The starting design is a 91-residue helical minibinder set against the ferric uptake regulation protein from Eubacteriales, whose sequence here may cover just one domain.

Target: MSYNTRQRELILDYIKKNAKKHLTADDIADALKAEQVGKTTVYRYLEKLCEQNIVRKFILSEGKSACYQYNDEQQCHDHFHMKCLKCGRLFHLECDHLKDIAAHISKMHDFTIDSSRTVFYGICGECSKKAPTAKEKSDI

Starting design: GLAEYFKGMGLNEYELKMASDIAEEFIEKRLARDGRITPEILEEIADELVRDGEEVYADAPEDNPYSYEFKQSFDKAAQAVIRLARKMAAQ

Modelled complex:
């Protein structure tokens, strides 16, 4: 097994083991520090995993680090995600109206939405019922 | 940090984080190997960064914007490392 292949397997295994979390490159590199997997190697492989739709990339509106998550539905590429800006939770969104909107965009605007990479940012119902907080979390 | 050496490059916070991480790692690896960092070593690091960025671009189709963005991080890191080399040489 080549050195690059071993490091790539370690990164992917860590991402799969933490599929329910949003991981930064720092999270992955810190977890694999004893295996001598550096941040540049993590960034390089994350890029390839995102190209292959194996991993989803999220960029928070607050401009902090990019986050990554294992894509657990390879055959289901048509659902969207919602991200709460207050609590950071990621929700699956399956909505017939959004399917209609996506079809309209394809037909009338010659543009195919990549649903697996599309995230709606907002405030979830639980956070909307709470009093506004003085600070916003950017935890992942 | 290297943040001051990225001024004027038009990087947002995410782009700055990635480019800074890449530059710092290359410098740390060379420091561990050679025991010191000189302006000449920084120039070698910048050349390595450009070369690695070209390798990233060659590995991915041009129609993939993530590959182009990642390649740009290496180029910006190289520019920052050259600025650091020039500052060190002026001391």

Binder helix 2 runs from the target's strand residues K57, I59, S65 and A66 to its helical residues K39, T40 and Y43. Binder helices 3 and 4 and the loop between them meet target T40, Y43, R44, E47, K48 and E51. All structures and binding outcomes are computed, and none has been checked by experiment.

Each trial makes one or more replacements in the reference, the best binder so far. Residues belong to the binder unless marked as the target's.

Trial 1. What does D21→V do? In helix 2, D21 forms a salt bridge with target K39 and a hydrogen bond with target Y43, while lying near the like charge of target D26.

Prediction: The variant ranks worse and cannot be placed reliably on the target. Valine can make neither polar bond, a loss that probably outweighs any relief from repulsion.

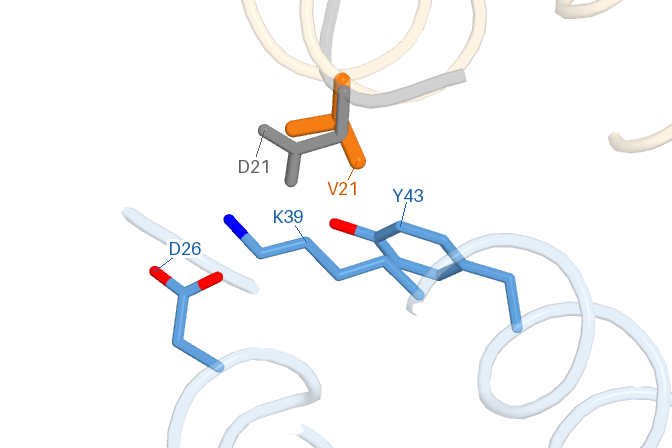
D21→V beside target D26, K39 and Y43, with the old side chain gray, the new one orange and target residues blue. Here and below, any dashes link polar atoms that lie close in one sampled model; some don't hold up in repeat predictions, and the text doesn't count them.

Trial 2. How does D21→E fare, keeping the negative charge that faces target K39 and Y43?

Prediction: Computed binding goes down, and the binder's position is uncertain. Charge alone seems insufficient, and aspartate's shorter reach may suit these partners.

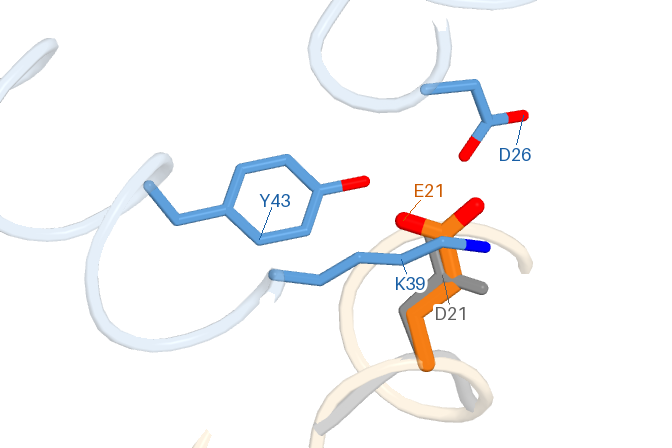
D21→E with target D26, K39 and Y43.

Trial 3. I22, in helix 2, only grazes target T40 and Y43. What follows from I22→T?

Prediction: The replacement is predicted to be harmful, leaving no dependable binding arrangement. Such light contacts hardly explain this, though isoleucine may support the binder's own helix packing.

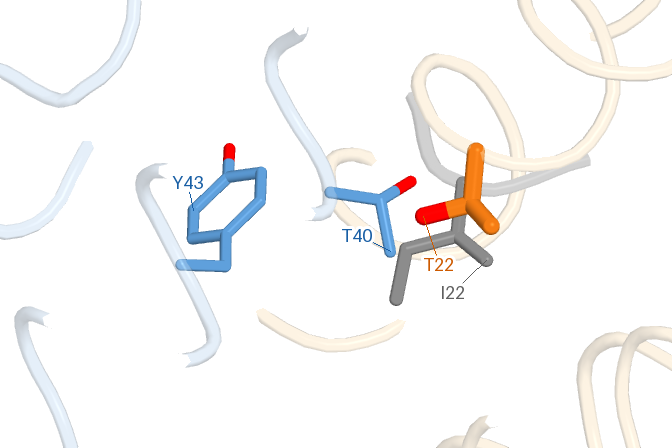
I22→T with target T40 and Y43.

Trial 4. Y66, in helix 4, rests against target K57. What is the effect of Y66→R?

Prediction: This design is expected to be a stronger binder and becomes the reference. R66 lies against target E47 and C50, and V56 gains contact with target R44. The benefit may come from engaging the target's helical face around E47.

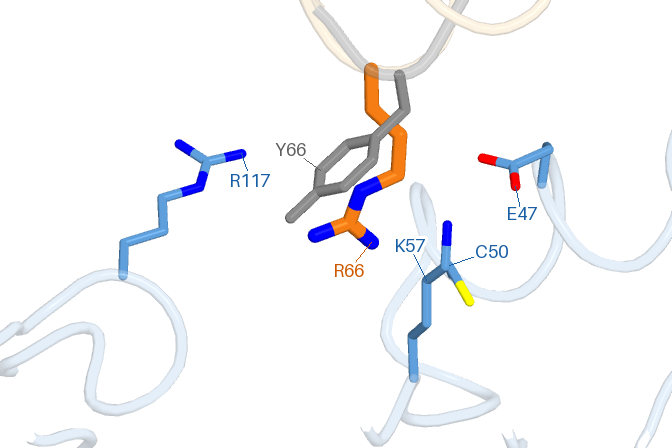
Y66→R with target E47, C50, K57 and R117.

Trial 5. What happens with I22→A/F74→L? I22 brushes target T40, and F74 leans on the same residue from helix 4.

Prediction: Computed binding drops sharply, and no clear docking emerges. Shrinking both hydrophobic side chains may leave a gap near target T40, but their effects cannot be separated.

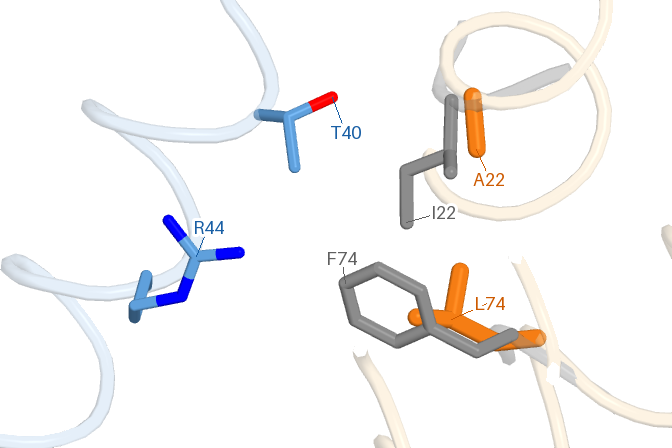
I22→A/F74→L with target T40 and R44.

Trial 6. How does E15→Q/L31→K/V56→A/N64→S compare? E15 and L31 in helix 2 have no steady partner, V56 in helix 3 touches target R44, and loop residue N64 now rests on target E51.

Prediction: It ranks better, and all four replacements carry forward. S64 hydrogen-bonds to target E51, A56 only skims target R44, and Y14 regains contact with target K57. Q15 and K31 remain unengaged. Serine's hydrogen bond is a plausible contributor, though its share is unknown.

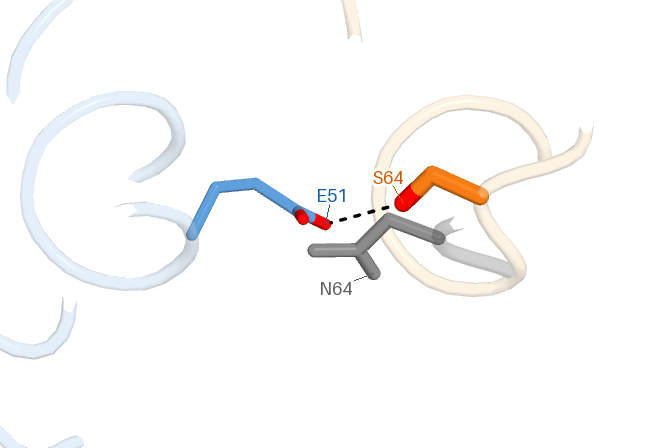
N64→S with target E51.

Trial 7. What does M18→I/D52→S/R66→K/F70→Q do? M18 in helix 2 meets target Y43, and D52 in helix 3 pairs with target R44. R66 touches target E47 and C50 and forms a salt bridge with target E51, while F70 covers target Y43, R44 and E47.

Prediction: The variant is predicted to bind far worse, with no trustworthy placement. Removing the salt bridge to target R44 while altering two hydrophobic contacts probably disturbs too much of the interface.

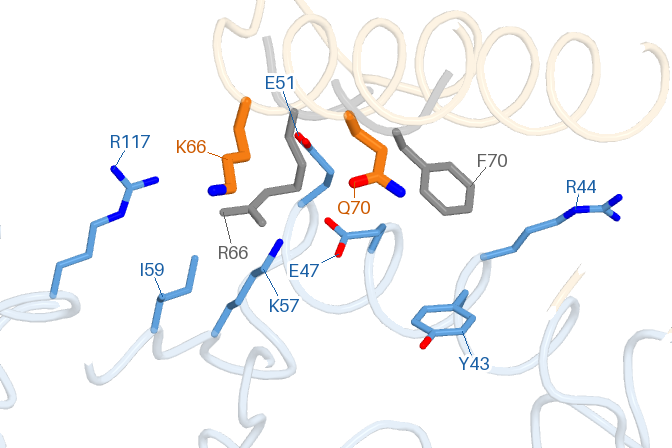
R66→K/F70→Q with target residues including Y43, R44, E47 and E51.

Trial 8. In helix 3, A56 skims target R44 and D59 currently has no steady partner. What comes of A56→Q/D59→H?

Prediction: The pair ranks worse, even though Q56 lies against target R44 and hydrogen-bonds to it. H59 finds no lasting contact. The contacts do not explain the decline, but losing a negative charge near target R44 and K48 might.

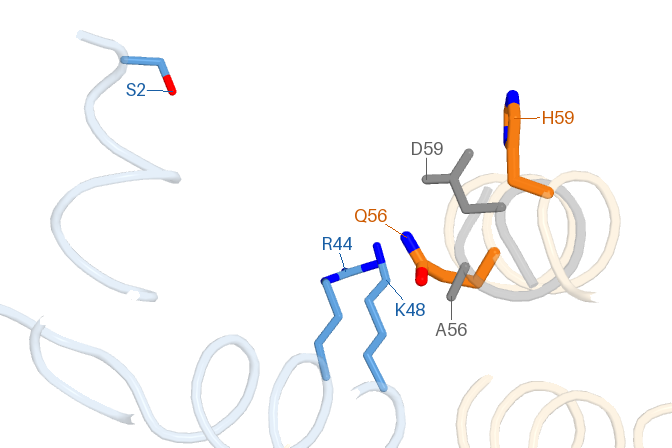
A56→Q/D59→H with target S2, R44 and K48.

Trial 9. How does N12→L/R51→A/D52→E/F70→L fare? Loop residue N12 and helix 3 residue R51 lack steady contacts, D52 pairs with target R44, and F70 covers target Y43, R44 and E47.

Prediction: Computed binding goes up, making this the reference. L12 and Y14 now touch target G63, and E13 forms a backbone-to-backbone hydrogen bond with it, while Y14 leaves target K57. E52 keeps the salt bridge to target R44 and adds a backbone hydrogen bond. L70 rests on that arginine, and A51 has no partner. A closer fit at target G63 and R44 may outweigh a new approach of like charges between E69 and target E47.

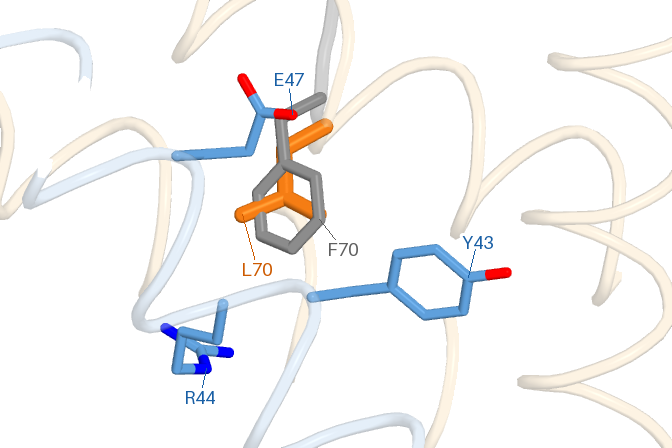
F70→L with target Y43, R44 and E47.

Trial 10. S20, in helix 2, makes no steady contact with the target. What is the effect of S20→I?

Prediction: It is predicted to be very harmful, and the complex takes no reliable shape. Interface contacts offer no explanation, though a bulky, branched side chain could disturb the binder's fold.

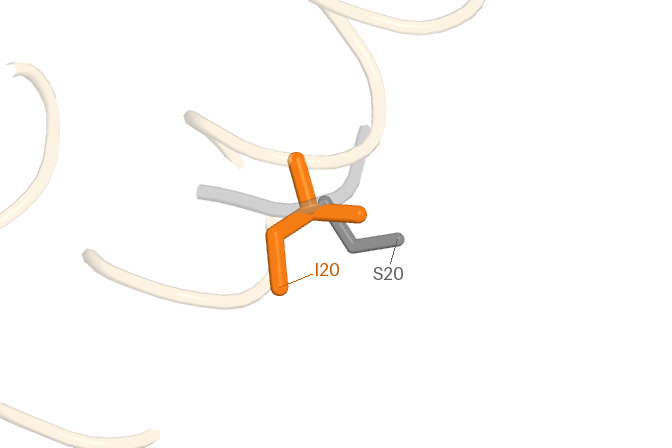
S20→I, with no target residue close enough to be drawn.

Trial 11. What follows from E13→D/K17→R/M18→V/R66→Q? In helix 2, E13 bonds to the backbone of target G63 and touches target K64, K17 forms a salt bridge with target D26, and M18 meets target Y43. R66 now rests on target C50, near the like charge of target R117.

Prediction: A much weaker binder is expected, with its position unresolved. The helix 2 replacements preserve charge or hydrophobicity, so side-chain shape may matter there, although Q66 could share the blame.

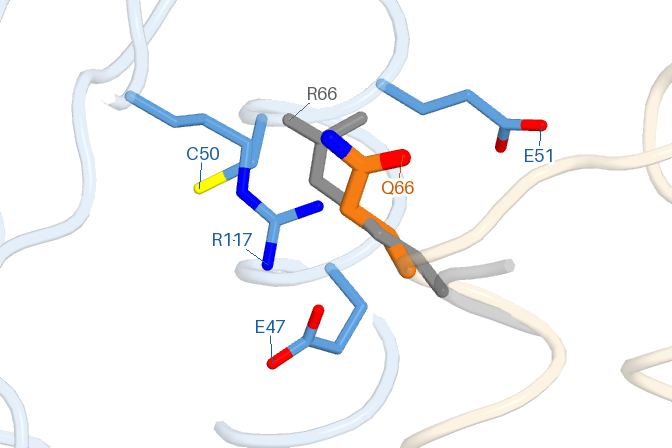
R66→Q with target E47, C50, E51 and R117.

Trial 12. What does M18→W do where methionine lies against target Y43?

Prediction: The design ranks far worse and finds no convincing fit. A large, rigid ring probably cannot occupy the space that flexible methionine fills.

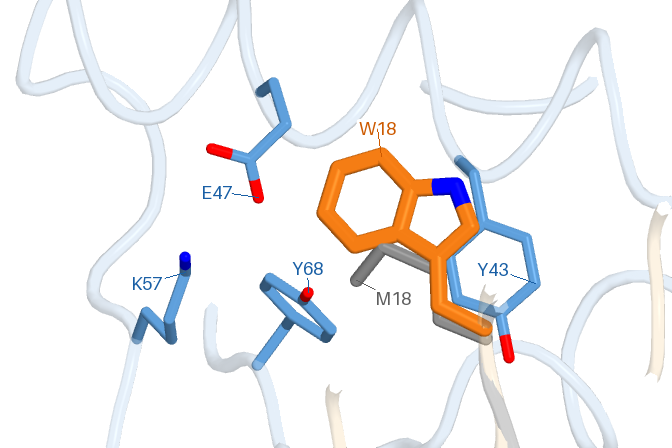
M18→W with target Y43, E47, K57 and Y68.

Trial 13. Loop residue P61 grazes target E51, and R66 sits on target C50 near target R117. How does P61→E/R66→N compare?

Prediction: The pair is predicted to be helpful and enters the reference. E61 makes a backbone hydrogen bond to target E51 despite their like charges, and N66 touches target E47. S64 trades its hydrogen bond to target E51 for simple contact, and E52 loses its backbone bond to target R44. Replacing proline frees a backbone amide, and removing arginine may ease repulsion from target R117, so either could contribute.

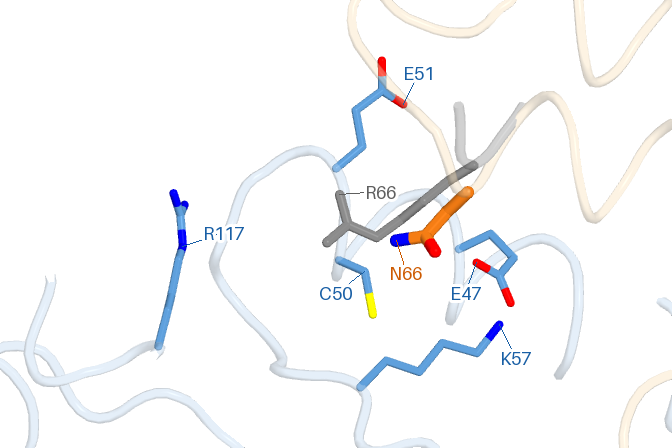
R66→N with target E47, C50, E51, K57 and R117.

Trial 14. What happens with L12→Y/E13→M/K17→F/S64→R? L12 and E13 engage target G63, E13 also touches target K64, K17 pairs with target D26, and S64 rests on target E51.

Prediction: Computed binding falls steeply, and no binding geometry is credible. Phenylalanine cannot keep the salt bridge to target D26, and larger loop residues may add crowding.

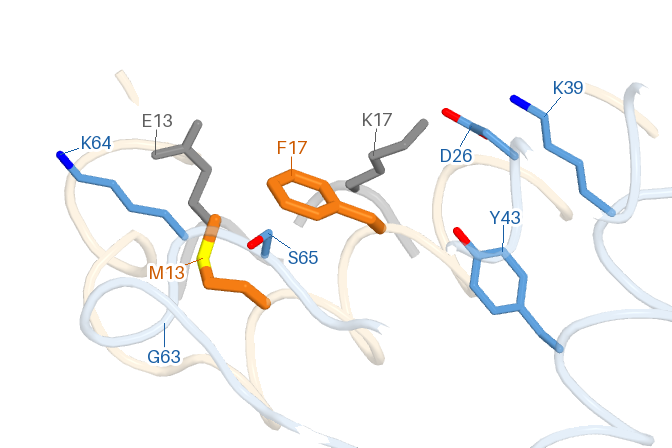
K17→F/E13→M with target residues including D26, K39, G63 and K64.

Trial 15. L12 touches target G63. What is the effect of L12→N, which restores the starting residue?

Prediction: The variant is predicted to bind worse, although N12 still touches target G63. This lone replacement supports a role for leucine, perhaps because a nonpolar side chain sits more comfortably against the glycine.

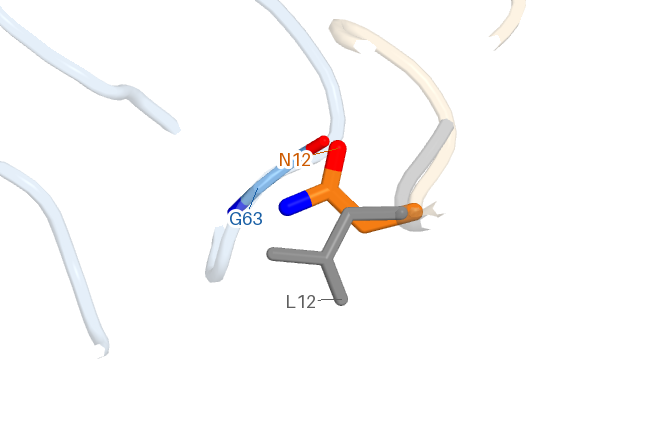
L12→N with target G63.

Trial 16. How does E13→T/A56→M fare? E13 bonds to the backbone of target G63 and lies along target K64, while A56 skims target R44.

Prediction: It ranks worse. T13 only brushes target G63 and K64, L12 and Y14 stop resting on target G63, and E61 loses its bond to target E51. New contacts from M56 to target R44, Y14 to target K57 and M18 to target E47 apparently fail to compensate.

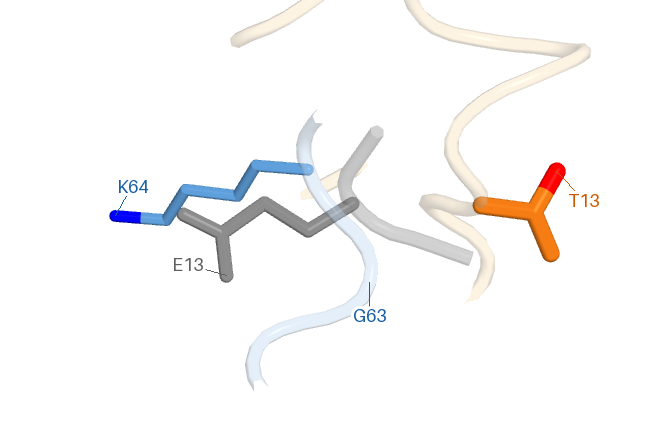
E13→T with target G63 and K64.

Trial 17. What comes of Y14→D/E52→M/A60→K/S64→A? From helix 2, Y14 spans target I59, G63, S65 and A66, with a backbone bond to that glycine. E52 pairs with target R44, and loop residues A60 and S64 touch target E51, A60 only faintly.

Prediction: This is expected to be a far weaker binder, with no well-defined placement. Losing both a broad aromatic contact and a salt bridge is a likely cause.

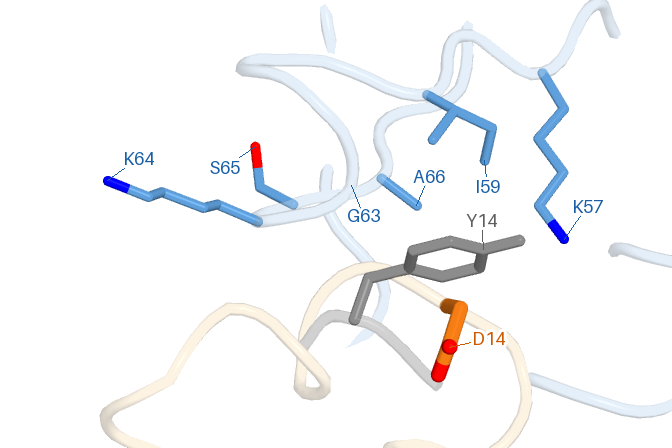
Y14→D with target residues including I59, G63, S65 and A66.

Trial 18. D21 bonds to target K39 and Y43, and F26, also in helix 2, grazes target T40. What does D21→T/F26→Y do?

Prediction: The pair is predicted to be very harmful. T21 still touches target K39 and Y43 but makes neither the salt bridge nor the hydrogen bond, and Y26 remains marginal at target T40. I22 gains contact with target Y43, and E25 with target K39. Alongside the earlier replacements of D21, this suggests that touching cannot substitute for well-placed polar bonds, though Y26 may also cost something.

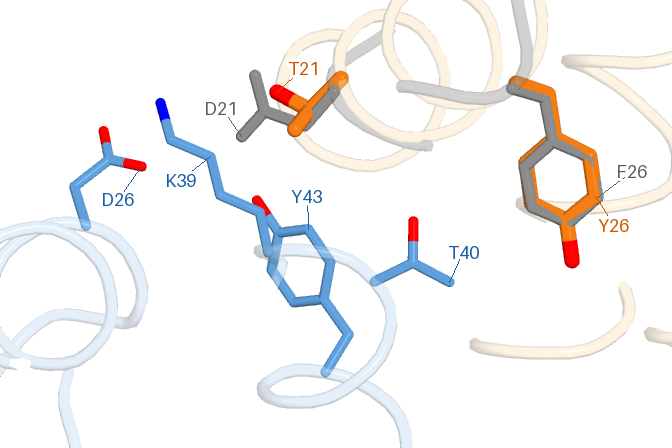
D21→T/F26→Y with target D26, K39, T40 and Y43.

Trial 19. How does L12→F/E25→L/F26→N/E55→K compare? L12 touches target G63 and F26 grazes target T40. E25 in helix 2 rests on target G38 and hydrogen-bonds to the backbone of target K39 and T40 and to that threonine's side chain. E55 in helix 3 pairs with target R44.

Prediction: The variant ranks far worse and cannot be positioned with confidence. Leucine cannot make glutamate's hydrogen bonds, and K55 would probably repel target R44, but no single cause is isolated.

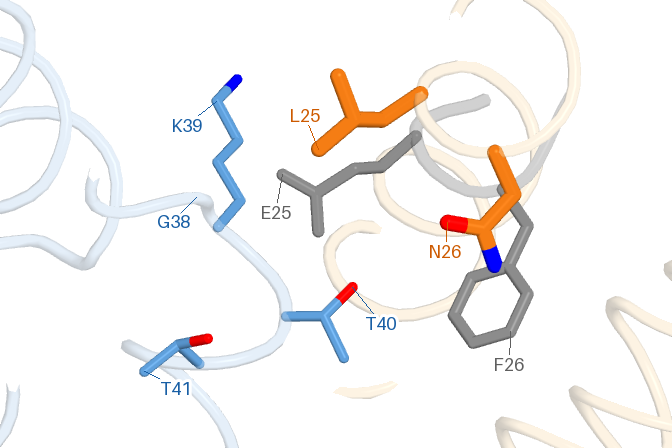
E25→L/F26→N with target G38, K39, T40 and T41.

The best design overall is the reference set in trial 13. It ranks far better than the start and has a confidently predicted interface. Relative to the start, it carries N12→L/E15→Q/L31→K/R51→A/D52→E/V56→A/P61→E/N64→S/Y66→N/F70→L.

Final design: GLAEYFKGMGLLEYQLKMASDIAEEFIEKRKARDGRITPEILEEIADELVAEGEEAYADAEEDSPNSYELKQSFDKAAQAVIRLARKMAAQ

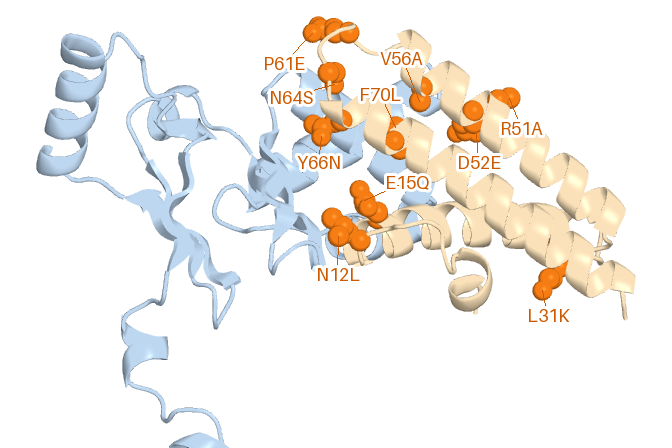
The whole final complex, with the target pale blue, the binder pale orange and side chains that differ from the start as orange spheres.

Against this target, the predictions favor a helix 2 with precisely placed polar groups: K17 for target D26, D21 for target K39 and Y43, and E25 for the backbone of target K39 and T40. They also favor flexible, hydrophobic M18 against target Y43, and nonpolar L12, the backbone of E13 and aromatic Y14 around target G63. In the preferred model, acidic E52, E55 and D59 surround target R44, hydrophobic L70 and F74 lie against it, and E61, S64 and N66 meet target E51 or E47. Many of these positions change only in groups, so the clearest individual preferences are for L12, M18, S20, D21 and I22, and for replacing the starting Y66.

The predictions disfavor lengthening or neutralizing D21, putting tryptophan at position 18, and combinations that strip away salt bridges or enlarge A56. They also argue for keeping S20 small and I22 large and hydrophobic, even though these two have little or no contact with the target.